Designing a minibinder against a Streptomyces anti-anti-sigma factor

The target is an anti-anti-sigma factor from Streptomyces, a member of a protein family that helps regulate bacterial transcription.

Target sequence: MEVLAYRADGAVAVEIPGVIDFHQRRDVLETLLGHLRACEEPELVVHLHDCLVTSTALDILCELHSAATEHAVAVRVMVPPLAVKVFTVTGLEHLLNVRPTEQAGRV

The binder is a helical miniprotein of 64 residues.

Starting sequence: QSRREIMRELMKELVKTASPEERQEFKEAAEAYLEENPEAKDYGPEVFIPADYLAALAEAEAEN

Backbone model:
């Protein structure tokens, strides 16, 4: 899985283009933690571009949030509108500052 | 109580709040993923929402 990262508008943005599955847990988490450690901005924004949000993805985001809190970095998660429901039903929407993208992944 | 049972119950709540179009979109995404990754349904319940979503969707469709 290719993860794109860049700095924009007071945040480091990380874009995850596909489904995060069980096989990718360690690699994706280590990548995100690496960007957090290198983050010189007050915010880290994670864009999930696939509406299929797995339990693996939720676990990764929770671990990232915990680590980011220790680094005084705010985490925000941007997802397709359909995926917001997954965060709502799991009770993580407010913890992870989840917001829908207006440019939903309709490609 | 296993994590998979918890996740399956949460997916049932998701299905209840989804429109027919949203249900179809989730179904197609989950089916495509499992077709590309057939071993994923054997990973164990704690790590996987797509299989649990398909099960919840099938239950909802059986009502009609």
């Amino acid at each position: 899985m290719e993860v794109l990262a860049y700095r924009a508008d007071g945040a480091v943005a990380v874009e995850i283009p596909g489904v995060i599955d069980f096989h990718q847990r360690r690699d994706v988490l280590e990548t995100l933690l690496g960007h957090l450690r290198a983050c010189e901005e007050p915010e880290l924004v994670v864009h999930l571009h696939d509406c299929l949000v797995t339990s693996t993805a939720l676990d990764i985001l929770c671990e990232l949030h915990s680590a980011a809190t220790e680094h005084a970095v705010a985490v925000r998660v941007m997802v397709p509108p359909l995926a917001v429901k997954v965060f709502t039903v799991t009770g993580l929407e407010h913890l992870l500052n989840v917001r829908p993208t207006e440019q939903a992944g309709r490609v | 109580q296993s994590r998979r049972e918890i996740m399956r119950e949460l997916m049932k709540e998701l299905v209840k709040t989804a429109s027919p179009e949203e249900r179809q979109e989730f179904k197609e995404a989950a089916e495509a993923y499992l077709e590309e990754n057939p071993e994923a349904k054997d990973y164990g319940p704690e790590v996987f929402i797509p299989a649990d979503y398909l099960a919840a969707l099938a239950e909802a469709e059986a009502e009609n």

The site on the target combines loops and helices. The loops supply V19, D21 and the stretch from C51 to T54, while the helices supply F22, H23, S55, D59 and a largely hydrophobic surface made of L82, K85, V86, V89 and T90. Every structure and every effect on binding described here is computed rather than measured.

At the start, helix 1 of the binder lays L10 and L14 on that hydrophobic surface and pairs R3 with target D59. Helix 2 gathers E22, E25 and F26 around target L82 and extends Y33 to target D21. The following loop and the beginning of helix 3 meet the target around F22 and T54. Each variant is made from, and compared with, the best design so far, which we call the reference.

We begin with L10R, whose predicted consequence is weaker binding. In the reference, L10 of helix 1 rests against target V89 and T90. With arginine there, the binder has no reliable placement on the target. A charged guanidinium group may suit this patch poorly, but there are no new contacts with which to check the idea. The starting design remains the reference.

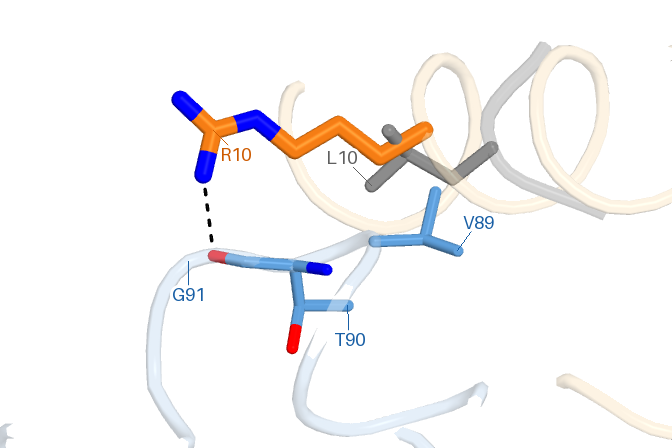
L10R beside target V89, T90 and G91, with the old side chain in gray, the new one in orange and target residues in blue. In every panel, a dashed line is a polar contact in that particular model; some don't hold up in repeat predictions, and the text doesn't count them.

Here is how the variant with L10K, E36K, E46D and I49S fares: it is predicted to bind far better. K10 keeps the contact with target V89, plausibly through its hydrocarbon stem, and gives up T90. Position 36 in helix 2 has no lasting contact before or after, and loop position 46 still only grazes target S55. In the same loop, I49 lies against target T54 and S55, whereas the smaller serine just brushes D21 and T54.

Elsewhere, binder M7 gains target S55 and L58, and M11 gains target V86. Binder Y33 and Y43 lose their packing on target L52 and H23 respectively, and V47 loses a backbone hydrogen bond to target S55. The binder seems to settle differently, though no single replacement can take the credit. All four are carried forward in the new reference.

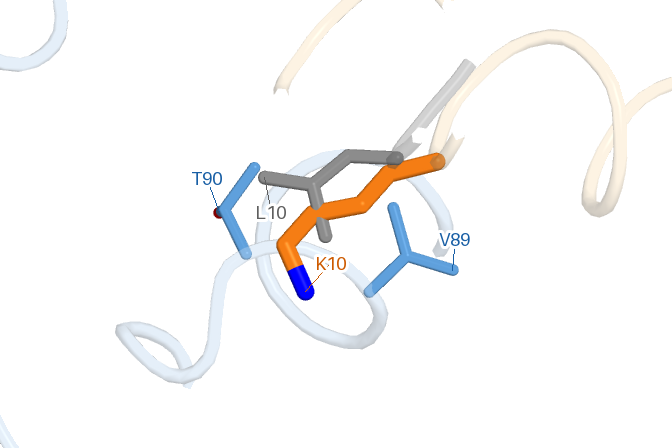
L10K beside target V89 and T90.

Note next K10F, A30I, F48G and P50R, which together greatly weaken predicted affinity. In the reference, K10 touches target V89, A30 touches target L52, the F48 backbone hydrogen-bonds to target S55, and P50 rests on target T54. The variant has no dependable bound arrangement. Adding glycine and removing proline may loosen the approach to helix 3, but the four effects cannot be separated.

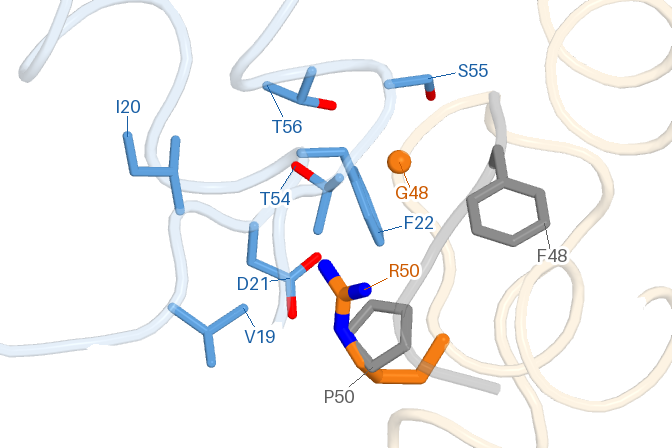
P50R and F48G with target V19 to F22 and T54 to T56.

Predicted affinity for the Y53R variant falls sharply. Binder Y53, in helix 3, lies against target L52 and V53 and hydrogen-bonds to the V53 backbone. Arginine keeps that bond and the L52 contact but loses the packing on V53. Among other shifts, the bond between the backbones of binder F48 and target S55 disappears. A hydrogen-bond donor without the ring appears to be insufficient here.

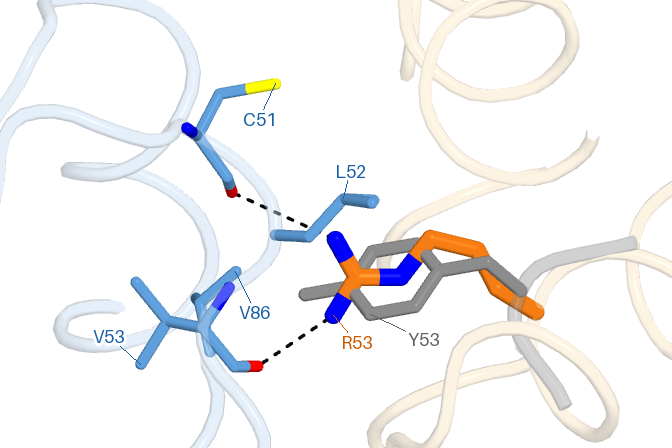
Y53R with target C51, L52, V53 and V86.

Set against the reference, the A30T variant shows far poorer modelled binding. A30 in helix 2 fits its methyl group against target L52, which threonine hardly touches. Binder Y33 and P50 pick up that leucine, but A29 loses it, M11 leaves target V86, and F48 loses its bond to the target S55 backbone. A branched, polar side chain probably disturbs a close fit.

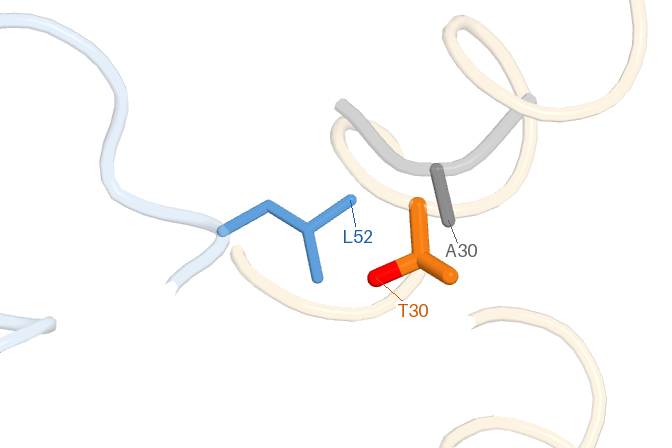
A30T beside target L52.

For L14H, the computed consequence is much weaker binding. L14 in helix 1 spans target K85, V86 and V89, whereas histidine reaches only K85. Binder F26 also loses target V86. The likely lesson is that the two valines are better matched by an aliphatic side chain than by a polar ring.

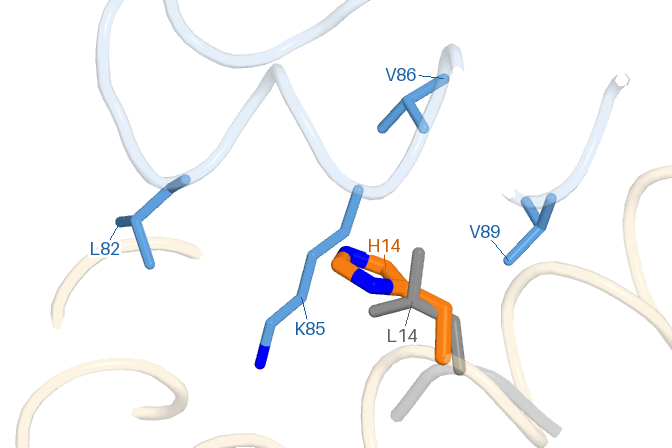
L14H with target L82, K85, V86 and V89.

Here is the result for A30N: the variant is expected to bind far worse. Like threonine, asparagine makes only glancing contact with target L52, and the same contacts of binder M11, A29 and F48 disappear. New packing by binder E22 and Y33 does not compensate. Two larger, more polar residues thus behave alike, which suggests that this spot calls for a small nonpolar one.

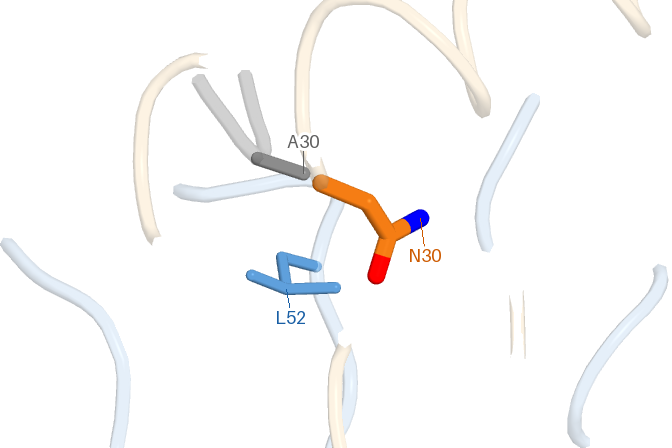
A30N beside target L52.

Consider R3G, L14E, E22K and F26Y, a combination that severely weakens predicted affinity. In the reference, R3 and E22 form salt bridges with target D59 and K85, L14 covers target V86 and V89, and F26 touches target C51, L82 and V86. No trustworthy complex emerges for the variant. Lost charge pairs and polar groups brought to a hydrophobic surface could both contribute.

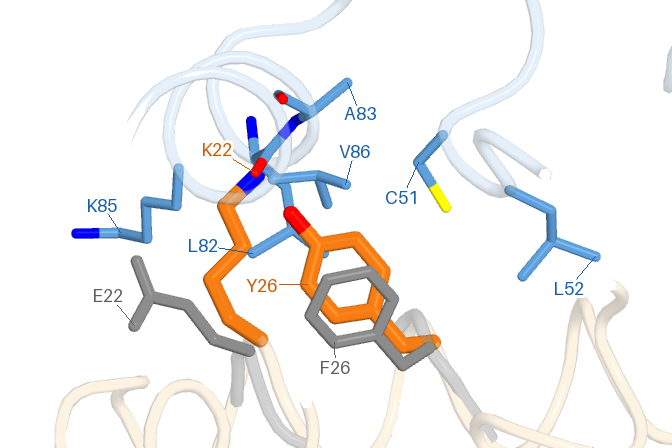
F26Y and E22K, overlaid on the reference pose, with target C51, L52, L82, K85 and V86.

Predicted affinity for the variant with M11Q, E22K, F48M and S49G drops steeply. Q11 retains methionine's contact with target V86 and adds a hydrogen bond to the target V53 backbone. K22 still touches target L82 but puts a positive charge near target K85, where glutamate forms a salt bridge. M48 preserves the backbone bonds to target S55, G49 only skims target T54, and binder P50 loses its packing there. Charge repulsion and a more flexible loop are plausible causes, though neither is isolated.

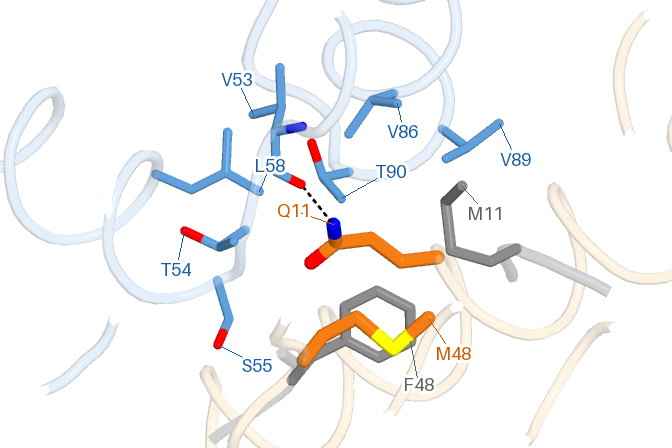
M11Q and F48M with target V53 to S55, L58, V86, V89 and T90.

Compared with the reference, F26A is far inferior in computed binding. The phenyl ring reaches from helix 2 to target C51, L82 and V86, bridging the loop and helical parts of the site. With alanine, the binder cannot be placed with any certainty. Presumably a methyl group leaves too much of that hydrophobic space empty.

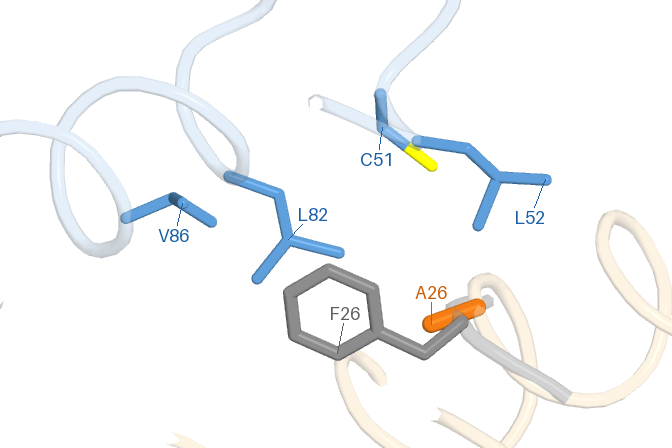
F26A, overlaid on the reference pose, with target C51, L52, L82 and V86.

We turn to Y53F, and predicted binding worsens. Phenylalanine keeps the packing on target L52 and V53 and adds V86, but without a hydroxyl it cannot bond to the V53 backbone. New contacts from binder K10 to target V89 and T90 do not offset the change. Read alongside Y53R, this suggests that tyrosine serves by providing both a ring and a hydrogen bond.

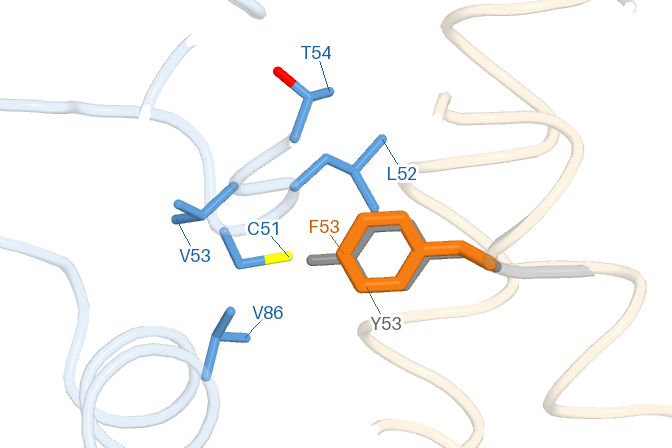
Y53F with target C51 to T54 and V86.

Here is what happens with M11L, L14R, F48L and Y53L: the variant is modelled as binding far worse. The original residues touch target V86, the K85 to V89 surface, S55 and V53 respectively, and their replacements yield no convincing complex. The result agrees with the single replacements at binder positions 14 and 53, but it tells us little about leucine at 11 or 48.

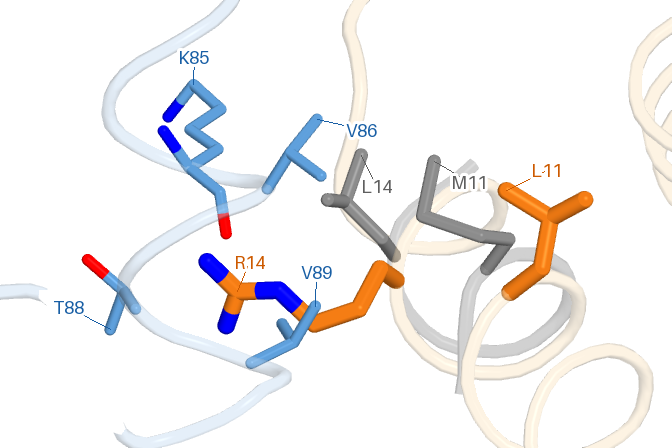
L14R and M11L, overlaid on the reference pose, with target K85, V86, T88 and V89.

Note the effect of R3E, E22Y, E25Y and F48Y: expected affinity is greatly reduced. In the reference, R3 pairs with target D59, both glutamates touch target L82, E22 also pairs with target K85, and the F48 backbone holds target S55. The variant's position on the target is unresolved. Glutamate at binder position 3 might repel D59, although this replacement is not tested alone.

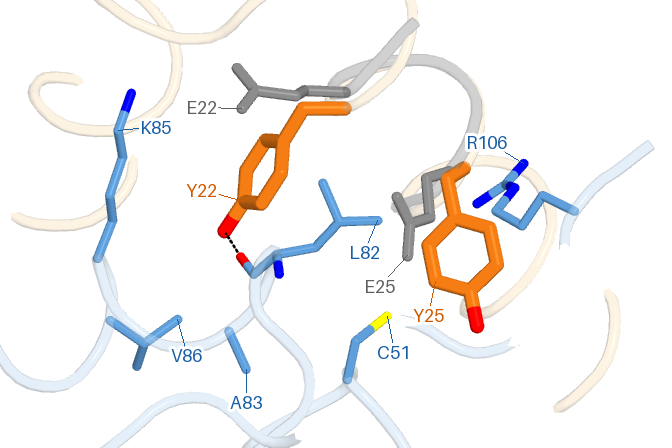
E22Y and E25Y with target C51, L82, A83, K85, V86 and R106.

Predicted affinity for E22Y alone stays about the same. Tyrosine gives up the salt bridge to target K85, keeps the packing on target L82 and adds a hydrogen bond to that leucine's backbone. One polar interaction may be standing in for another, so the salt bridge appears replaceable. The reference keeps E22.

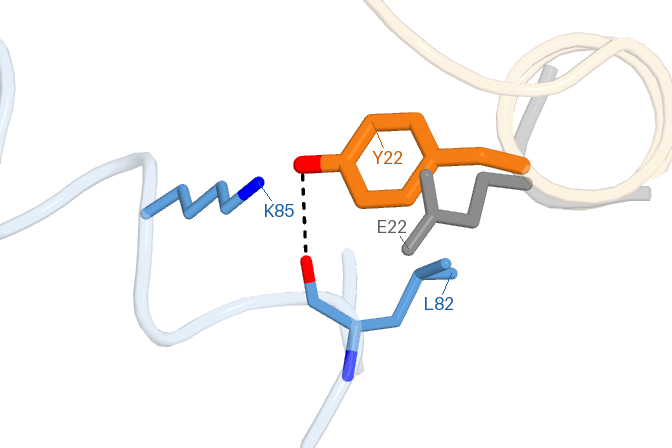
E22Y beside target L82 and K85.

When Y33Q is set against the reference, its modelled binding is inferior. Y33 in helix 2 lies on target V19 and D21 and hydrogen-bonds to D21. Glutamine keeps the bond and the V19 contact but trades packing on D21 for target L52, while binder N37 gains hydrogen bonds to target D21 and H23. The ring's broad, rigid surface may be worth more than these added polar contacts.

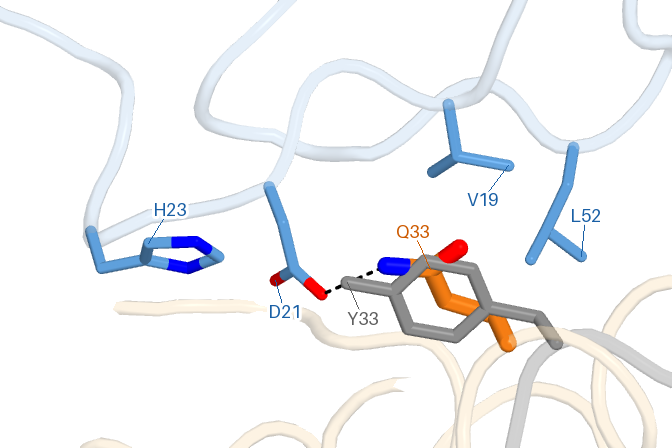
Y33Q with target V19, D21, H23 and L52.

For E25R, A30F, Y43F and P50F together, the predicted consequence is a large loss of binding. In the reference, E25, A30 and P50 touch target L82, L52 and T54, and loop residue Y43 lies on target D21 and F22 with a hydrogen bond to D21. The variant gives no reliable contacts to compare. Crowding at binder position 30 would fit the earlier results, and the missing Y43 hydroxyl may also matter.

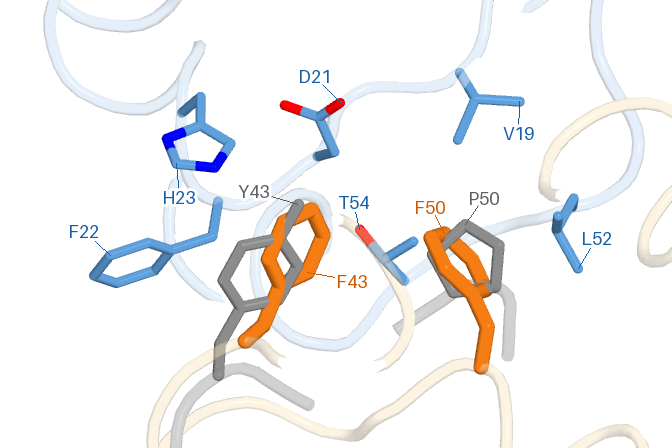
Y43F and P50F with target V19, D21, F22, H23, L52 and T54.

Here is how K10F fares by itself: it is predicted to bind far worse. Phenylalanine keeps lysine's contact with target V89 and adds T90, while binder P50 gains target L52 and F26 loses target V86. These contacts do not explain so large a drop. Extra hydrophobic contact is no guarantee of a better design.

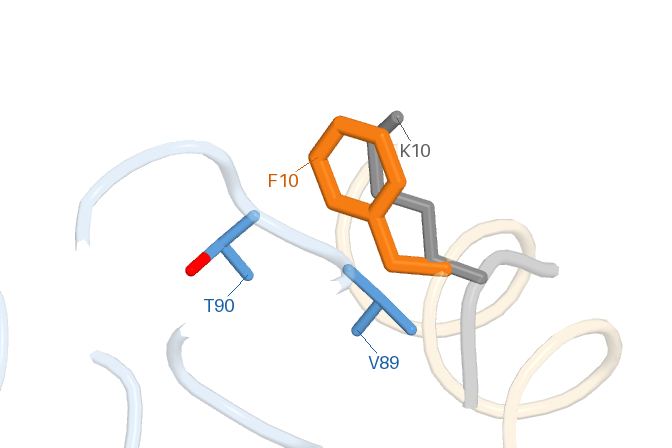
K10F beside target V89 and T90.

Consider E25K, which improves predicted affinity. Both glutamate and lysine at this helix 2 position rest on target L82, and the only other change is that binder F26 loses target V86. The contacts do not account for the gain, although longer-range electrostatics might. They also show that losing this F26 contact need not be harmful. E25K is carried forward.

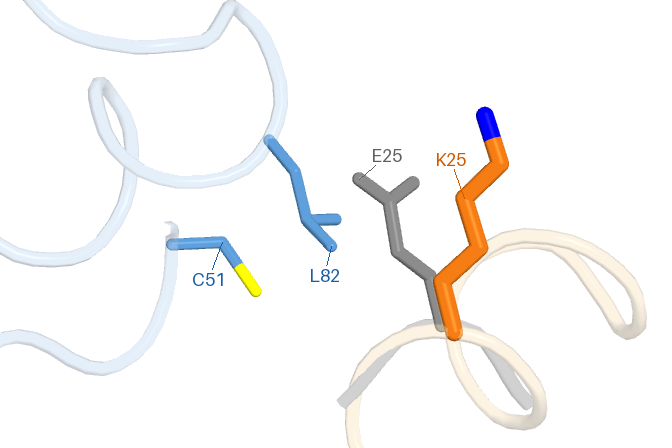
E25K beside target C51 and L82.

The best design overall therefore carries L10K, E25K, E36K, E46D and I49S. It is predicted to bind far better than the start, and its interface is modelled with confidence.

Final sequence: QSRREIMREKMKELVKTASPEERQKFKEAAEAYLEKNPEAKDYGPDVFSPADYLAALAEAEAEN

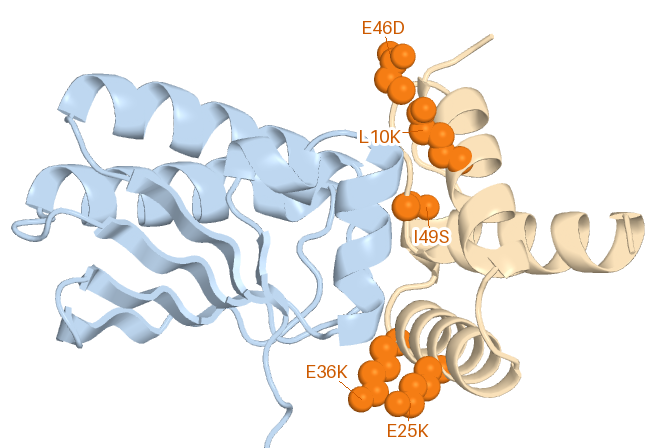
The final complex, with the target in pale blue, the binder in pale orange and side chains that differ from the start as orange spheres.

For this target, the predictions favor a binder with a closely fitted hydrophobic center. That means an aliphatic L14 against target V86 and V89, an aromatic F26 between target C51 and L82, and a small A30 against target L52. They favor tyrosine where packing and hydrogen bonding coincide, with Y53 on target V53 and Y33 on target D21. The best design also keeps Y43 on target D21, the F48 backbone on target S55 and R3 paired with target D59, though none of these is tested alone.

Around that center, the predictions prefer lysine to glutamate at binder position 25 and to phenylalanine at 10, and they tolerate glutamate or tyrosine at 22. They argue against arginine at 10, a polar residue at 14, cutting back the ring at 26, enlarging position 30, and giving up either the ring or the hydroxyl at 53.